# Minibinder variants against a YlxR domain-containing protein

The surface covered by the binder on this target, a YlxR domain-containing protein from Alphaproteobacteria, consisted of short strands and their neighbouring loops, with helices along one side. It offered a small hydrophobic patch and exposed backbone, bordered by acidic and basic side chains. The binder was a helical miniprotein of 82 residues. All structures and binding effects described here were predicted by computation, and none was measured.

Target sequence: MSDPVRRCIATGQTRKKEELLRFVVSPDGLLVLDIRGKLPGRGIWISCSRTDIELACKKGLFSRSAKQKITVPESLAESVENALAARCLNTLGLGRRSGLVKTGFAKVEASLKAGKAAVLLAANDGSEDGRKKLRWLAASLPIVELFSSAELSQALGQGNSVHASLVRGGLTDKFLVEVSKLAGFRNQDDEGERTGSE

Starting binder sequence: MNEEDLTPEEKKAYENLKKAKKKDEALGGGNLPSLFAEGLNEFIADFENTPEFDKLSDEESSAKGMEKWEIWYRLKEKVLAQ

In silico complex, binder last:
């Protein structure tokens, strides 16, 4: 087995550990999210999914997995989402400061047309027309629509940031991994993706 | 406890603990363990989302995690004694 795997406590499914969230129990019996995988203790692993986190809380699955009584944070799913979002936005901000980010419709469009962009970011509260054009140009690239314009603006240090692109590289690879975890807590649905059931 | 003597990290833990205690009082009591757990998660997450943490080796990161837990529990005792 070249890649370590772990079993999700909510679904029972085995996945690569980098696709899961790790929790540990503090010395005082509190459940703690371990985003970086560096905290001491036996790991409790669960899918990067709001639904699975909420199920595990409702059914006491964290305590069962820990084989001890534990205290769960009051709003665990919200805390996890916030921590994952902050992680993503911190990485994006580092990319900006390192000169790896283009911002604004015109610069992003030019980067996409030149084949220099590896990721398109589009604010989830931006206009449909701009989003559609850039999505078409980025058809073969990852497209991230998980953040509001306010979140992007704060992370990039630039007001009214609705579109951004990242160049290829290790920072962008790290960003995409972080985004993939956040995606299970923020739905990246367009309004046409909803199924026949709600 | 003298807040002026707290390090920046200790001040952050202390504020999270006080926020949890105040929120518990506003809810009528009985929620303090869960609110402390929420505050601890915020304290840990805030540290782990810094550029300084990204530069640490695995061994340094683990040691820092233990430091954060020591800070939290020491200050939790002090907040509860108030």
């Amino acid at each position: 087995m070249s890649d370590p795997v772990r079993r999700c406590i909510a679904t029972g499914q085995t996945r690569k550990k980098e696709e899961l969230l790790r929790f540990v129990v503090s010395p005082d019996g509190l459940l703690v999210l371990d985003i970086r995988g560096k905290l001491p203790g036996r790991g409790i692993w669960i899918s990067c999914s709001r639904t699975d986190i909420e199920l595990a809380c409702k059914k006491g699955l964290f305590s069962r997995s820990a084989k001890q009584k534990i205290t769960v944070p009051e709003s665990l799913a919200e805390s996890v989402e916030n921590a994952l979002a902050a992680r993503c936005l911190n990485t994006l901000g580092l990319g900006r400061r390192s000169g790896l980010v283009k911002t604004g419709f015109a610069k992003v469009e030019a980067s996409l047309k030149a084949g220099k962009a590896a990721v398109l970011l589009a604010a989830n509260d931006g206009s449909e027309d701009g989003r559609k054009k850039l999505r078409w140009l980025a058809a073969s690239l990852p497209i991230v629509e998980l953040f509001s314009s306010a979140e992007l603006s704060q992370a990039l240090g630039q007001g009214n940031s609705v579109h951004a692109s990242l160049v290829r590289g290790g920072l962008t690879d790290k960003f995409l991994v972080e985004v993939s975890k956040l995606a299970g807590f923020r739905n990246q649905d367009d309004e046409g993706e909803r199924t026949g059931s709600e | 406890m003298n807040e002026e003597d707290l390090t920046p990290e200790e001040k952050k833990a202390y504020e999270n603990l006080k926020k949890a205690k105040k929120k518990d009082e506003a809810l009528g009591g009985g929620n303090l363990p869960s609110l402390f757990a929420e505050g601890l998660n915020e304290f840990i997450a805030d540290f782990e989302n810094t550029p300084e943490f990204d530069k640490l080796s695995d061994e340094e990161s683990s040691a820092k995690g233990m430091e954060k837990w020591e800070i939290w529990y020491r200050l939790k005792e002090k907040v509860l004694a108030q």

In the starting model, binder helix 2 lay across target Leu30, Val32 and Pro73, with its Asn41 hydrogen-bonded to the backbone of target Leu31 and Leu33. Helix 3 faced the basic region around target Arg36, and helix 4 ran from target Lys38 past Pro40 to Asp28.

1. With A37T and E38Q, both in helix 2, predicted affinity fell relative to the start. Binder Ala37 had rested against target Leu30 and Pro73, and binder Glu38 against the same proline. The candidate could not be placed reliably on the target, so its contacts were unknown. A branched threonine may have crowded the alanine's site, but the two mutations were not separated.

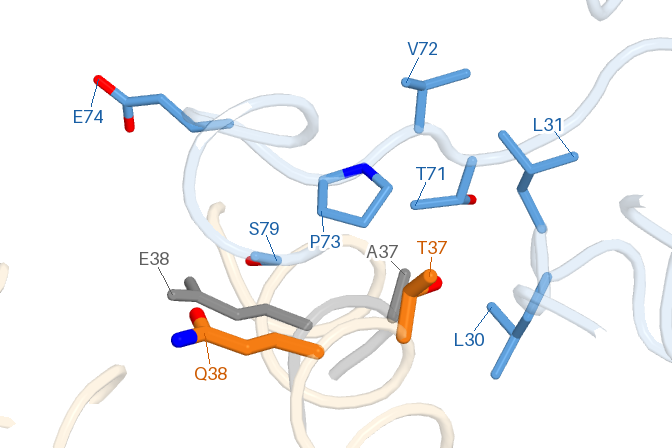
A37T and E38Q near target Leu30 and Pro73, with old side chains in gray, new ones in orange and target residues in blue. Dashes in these pictures mark polar contacts in a single prediction; only those that persist from model to model count as bonds in the text.

2. The pairing of L40S in helix 2 with F53L in helix 3 was disfavored by the calculation. Binder Leu40 had covered target Leu30 and Val32, while binder Phe53 lay against target Arg36 and Lys38. No dependable pose emerged. A small, polar serine would be expected to cover the hydrophobic patch poorly, though losing the aromatic ring could also have contributed.

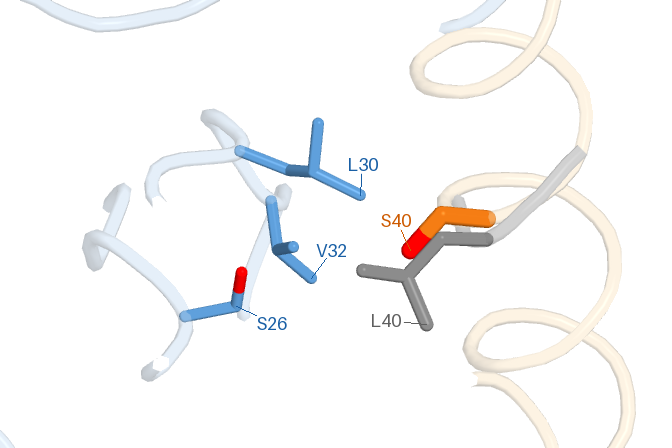
L40S beside target Ser26, Leu30 and Val32.

3. A candidate carrying P33F and E48D in helix 2 was inferior by the score. Binder Pro33 had only grazed target Thr71. Binder Glu48 had leaned on target Arg36 and made a backbone hydrogen bond to target Arg87, despite lying near the like charge of target Asp34. Aspartate keeps that charge with less reach, but without a trustworthy pose neither mutation could be blamed.

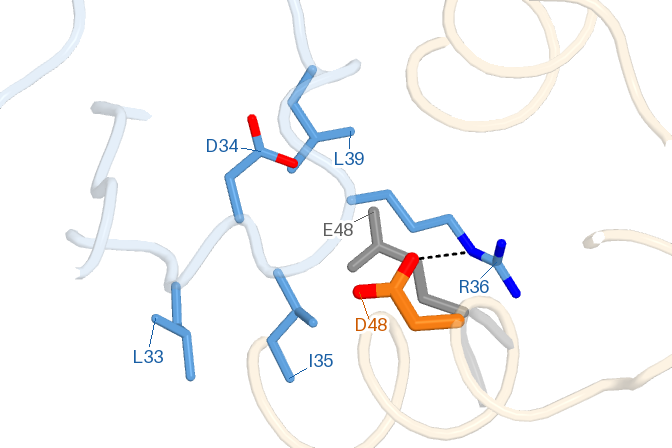
E48D near target Asp34 and Arg36.

4. The modelled interface improved with F53V in helix 3 and S61A in helix 4, and this candidate became the best design so far. Binder Val53 gave up the phenylalanine's contact with target Lys38, but stayed against target Arg36 and added a backbone hydrogen bond to it. Binder Ala61 touched target Lys38 as the serine had, and binder Trp69 gained contact with target Val32. Alanine's preference for helices may have helped, although either mutation could have supplied the gain.

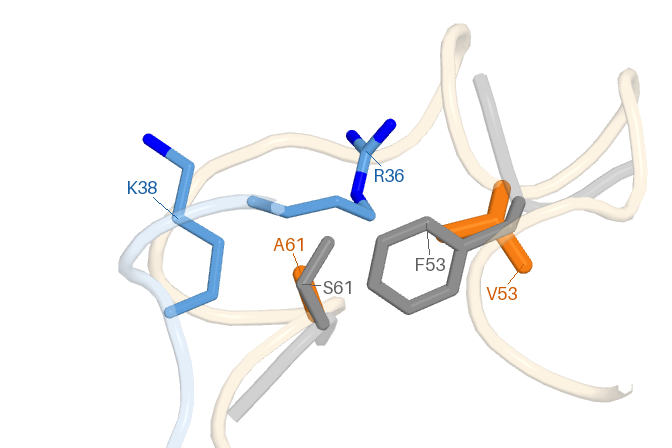
F53V and S61A with target Arg36 and Lys38.

5. I44F alone, in helix 2, made predicted affinity fall steeply. Binder Ile44 had sat on target Val32, in the hydrophobic patch, and the phenylalanine candidate had no convincing placement. Since both side chains are nonpolar, the likely difficulty was shape: a broad, rigid ring may not fit where isoleucine did.

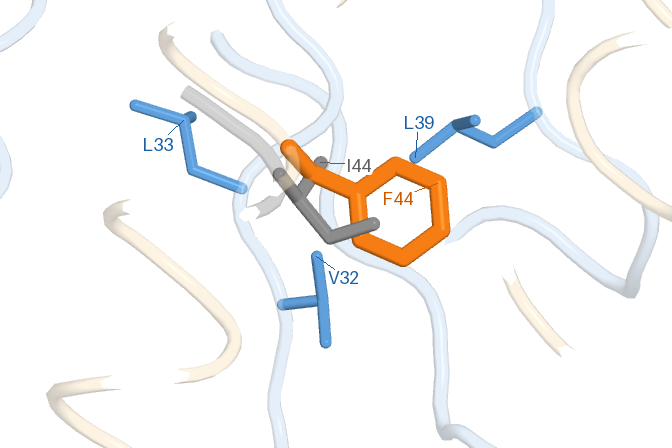
I44F beside target Val32, Leu33 and Leu39.

6. Together, D58A and G65I in helix 4 were probably inferior by the score. Binder Ile65 reached target Leu39 and Pro40, where glycine had scarcely met the leucine, but binder Ala58 lost the aspartate's salt bridge to target Lys38. Polar links to target Arg87 and Asn90 also disappeared elsewhere. The added hydrophobic contact may not have repaid these losses, and neither mutation was kept.

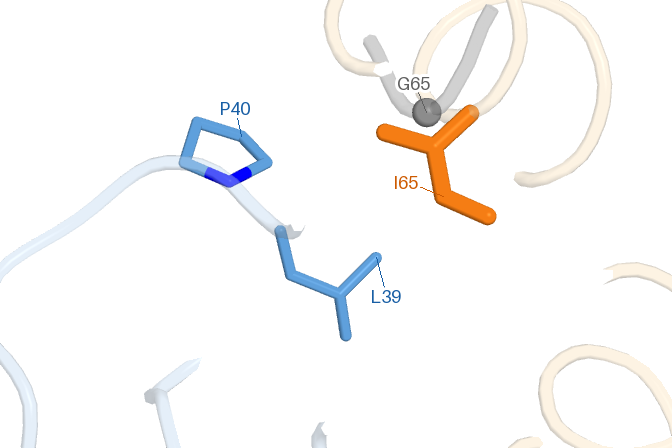
G65I next to target Leu39 and Pro40.

7. The calculation disfavored D54Y in helix 3 combined with G65D in helix 4. Binder Asp54 had formed salt bridges with target Arg36, Arg87 and Lys174, which a neutral tyrosine cannot do. The other mutation put a charge where binder Gly65 had brushed the nonpolar target Leu39. Either change could have been costly, and the pose was too uncertain to tell.

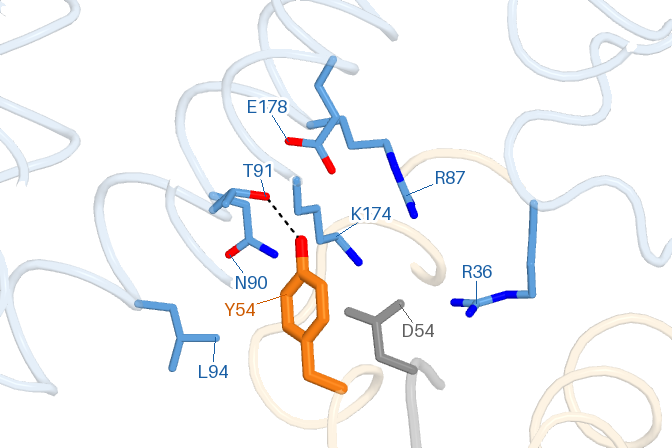
D54Y among target Arg36, Arg87 and Lys174.

8. With A37Y in helix 2, the modelled interface deteriorated severely. The methyl group of binder Ala37 had nestled against target Leu30 and Pro73, and the tyrosine candidate yielded no reliable arrangement. As this was the only mutation, it suggested that the site had little room for a large side chain.

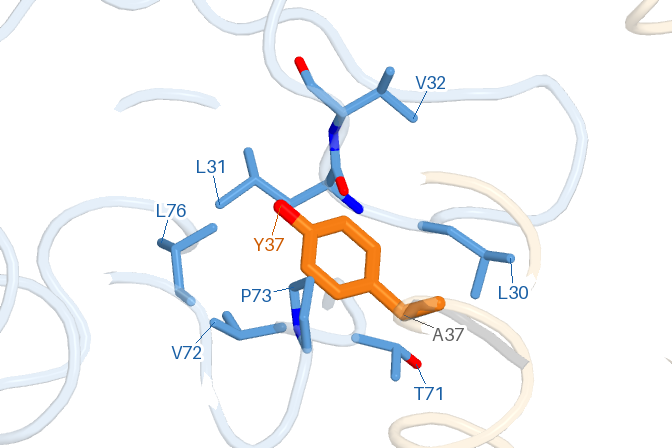
A37Y, laid onto the earlier design's pose, near target Leu30, Val32 and Pro73.

9. Predicted affinity fell with K76N in helix 4. Binder Lys76 had formed a salt bridge with target Asp28, which the shorter, neutral asparagine hardly reached. Elsewhere, hydrogen bonds appeared to the backbone of target Glu74 and Arg36, while binder Asp54 lost its bridge to target Arg87. Removal of the charge pair at position 76 was the simplest explanation.

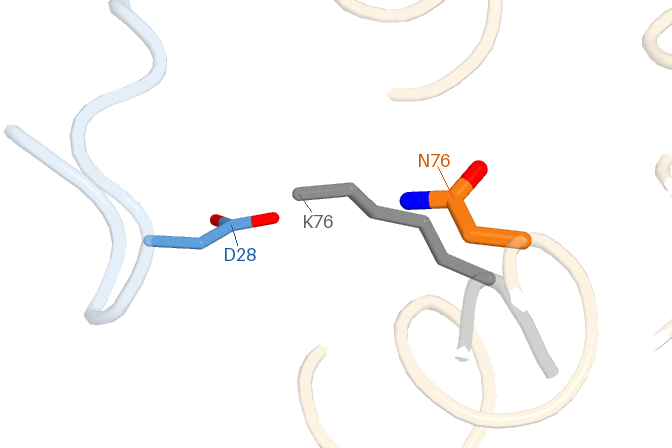
K76N opposite target Asp28.

10. P33R in helix 2 and K76R in helix 4 gave a candidate that was inferior by the score. Binder Arg76 preserved the salt bridge to target Asp28 and lay against that residue, while binder Arg33 made fuller contact with target Thr71 than proline had. Binder Ser62 gained a hydrogen bond to the backbone of target Lys38, and binder Ser34 lost its packing against target Glu74. These contacts did not readily explain the decline.

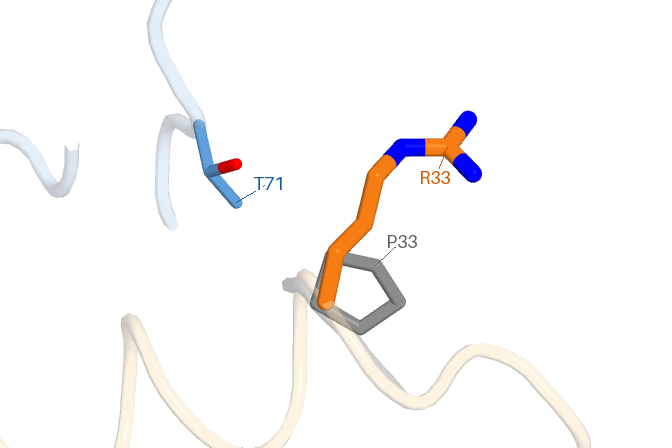
P33R beside target Thr71.

11. D58W and W72L, both in helix 4, were strongly disfavored by the calculation. Binder Asp58 had paired with target Lys38, and binder Trp72 had rested on target Leu30. The candidate found no well-defined position on the target. Trading a complementary charge for a bulky ring was a plausible cause, but so was shrinking the side chain at position 72.

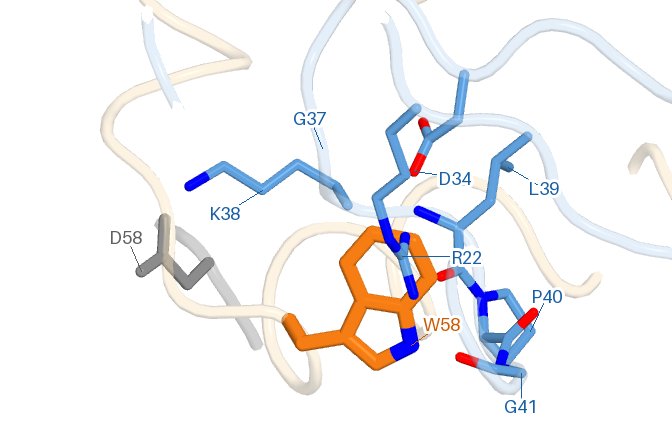
D58W, superposed on the earlier design's pose, near target Lys38, Leu39 and Pro40.

12. Predicted affinity rose sharply with V53F in helix 3 and W69M in helix 4, making this the best design so far, with Ala61 retained. The restored binder Phe53 again lay against target Arg36 and Lys38. Binder Met69 kept the tryptophan's contacts with target Ser26, Pro27 and Pro40 but not those with Val24, Val32 and Leu39. Binder Asn49 gained a hydrogen bond to target Arg87, while binder Asp54 lost its bridges to target Arg87 and Lys174. The contacts alone did not account for so large a gain. Flexible methionine may have fitted more comfortably, but it was not tested alone.

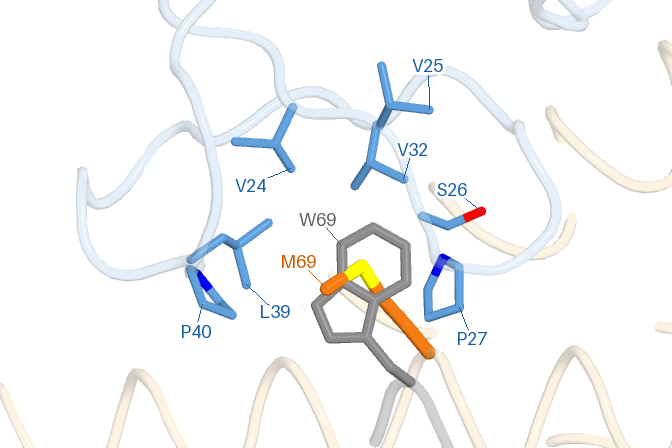
W69M among target Ser26, Pro27 and Pro40.

13. By the score, P51E in helix 3 was inferior to the best design so far. Neither proline nor glutamate made a lasting contact with the target, so the interface offered no explanation. Binder Pro51 may instead have helped to set the local backbone shape.

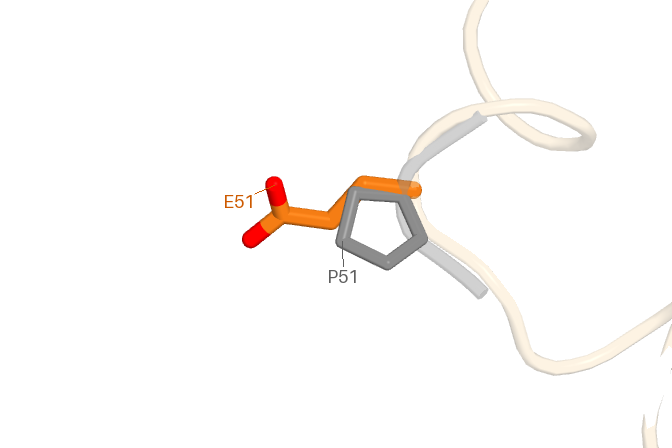
P51E, with no target residue close enough to be drawn.

14. E38H, in helix 2, caused the modelled interface to deteriorate greatly. Binder Glu38 had lain against target Pro73, whereas histidine hydrogen-bonded to target Ser79. Binder Tyr73 gained hydrogen bonds to target Ser26 and Asp28, but binder Ser34 lost one to target Glu74, and some packing on target Lys38 and Pro27 vanished. The new polar contacts apparently did not compensate for what was disturbed, and the lost negative charge may also have mattered.

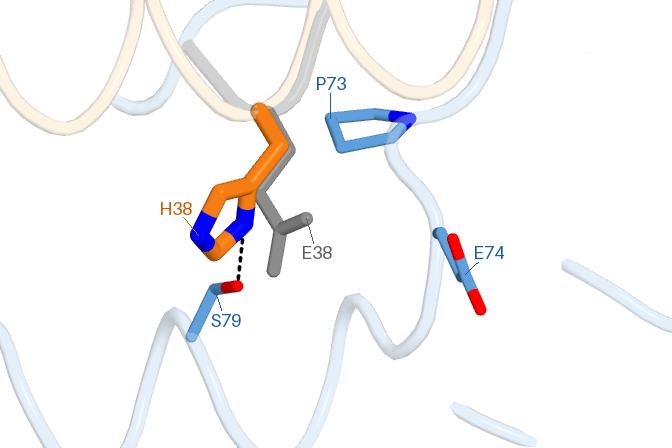
E38H near target Pro73, Glu74 and Ser79.

15. The calculation favored W72F in helix 4, and it was carried forward in the best design so far. By this stage binder Trp72 only skimmed target Asp28 and Leu30, and phenylalanine made no persistent contact at all. No new interaction explained the gain, though a smaller ring may have been easier to accommodate at the edge of the interface.

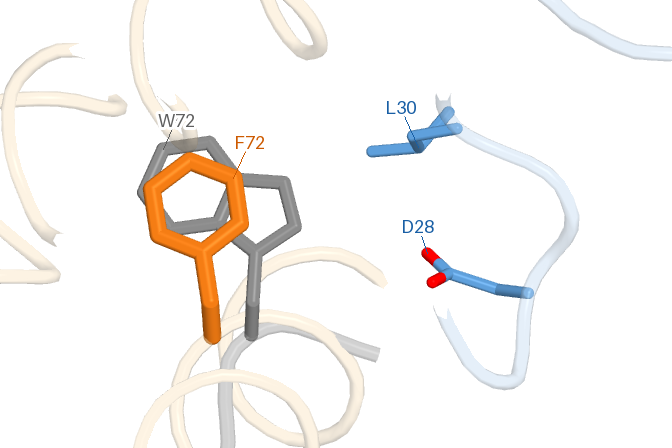
W72F with target Asp28 and Leu30.

16. With A37M in helix 2, predicted affinity fell a long way. The binder shifted, and its Met37 lay against target Val32, Leu33, Leu76, Ser79 and Val80 in place of Leu30 and Pro73. Hydrogen bonds formed to target Ser79, but binder Ser34 and Leu35 lost their packing on target Glu74, along with the serine's backbone hydrogen bond. As with threonine and tyrosine, the result suggested that only a small residue here let the helix seat well.

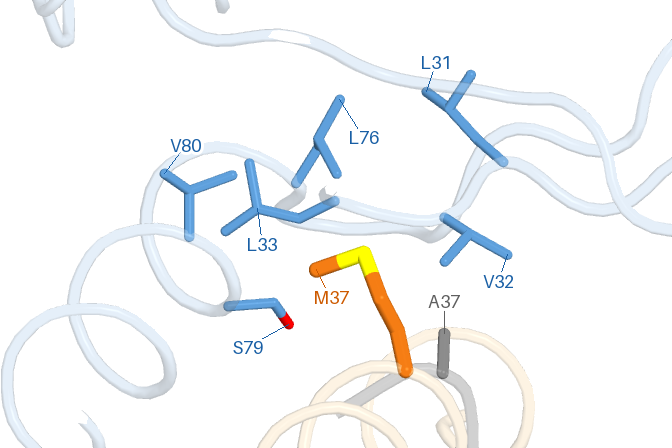
A37M near target Val32, Leu33, Leu76 and Val80, with the old binder laid onto the new pose.

17. The modelled interface deteriorated when L40S and E48Q were combined in helix 2. Binder Gln48 removed the like-charge pairing with target Asp34 and hydrogen-bonded to the backbone of target Leu33 and Ile35. Binder Ser40, however, made only glancing contact with target Leu30 and Val32, and binder Ala37 also left that leucine. Both candidates containing L40S were disfavored, which pointed to lost hydrophobic cover, although neither isolated it.

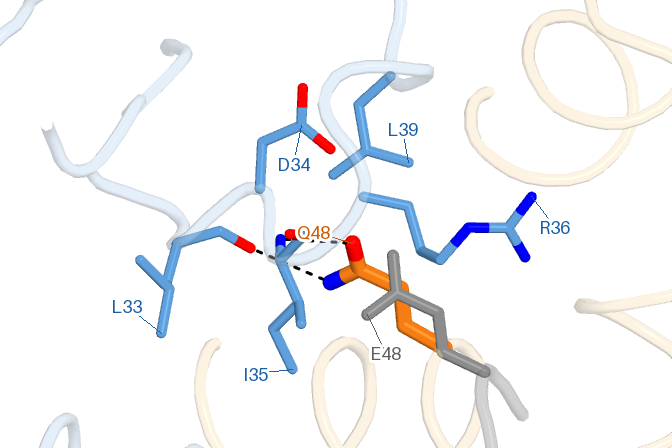
E48Q beside target Leu33, Asp34, Ile35 and Arg36.

The best design overall was candidate 15, which differed from the start by S61A, W69M and W72F, position 53 having returned to phenylalanine. It was far superior to the start by the score, and its interface was predicted with confidence.

Final binder sequence: MNEEDLTPEEKKAYENLKKAKKKDEALGGGNLPSLFAEGLNEFIADFENTPEFDKLSDEEASAKGMEKMEIFYRLKEKVLAQ

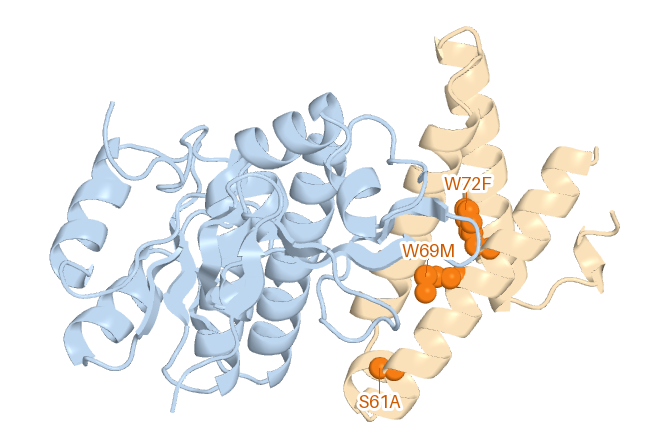
The whole final complex, with the target in pale blue, the binder in pale orange and the side chains that differ from the start as orange spheres.

The predictions favored a binder whose helix 2 fitted closely over target Leu30 and Val32, with a small Ala37 and aliphatic Leu40 and Ile44. Binder Asn41 bonded to the target backbone, and binder Ser34 and Leu35 held target Glu74, though these positions were never varied. Around that core, the favored design matched charges, with binder Asp54 facing target Arg36, binder Asp58 facing target Lys38, and binder Lys76 facing target Asp28. It also placed an aromatic Phe53 and a small Ala61 against the target's basic loop, a flexible Met69 against target Pro27 and Pro40, and phenylalanine in preference to tryptophan at position 72.

The clearest changes to avoid, each disfavored on its own, were added bulk at binder positions 37 and 44, histidine at 38, glutamate at 51 and asparagine at 76. Paired mutations argued more tentatively against serine at 40 and against removing the acids at 54 and 58. Across the series, the calculation appeared to favor a well-seated core with complementary charges around it over larger side chains or extra contacts.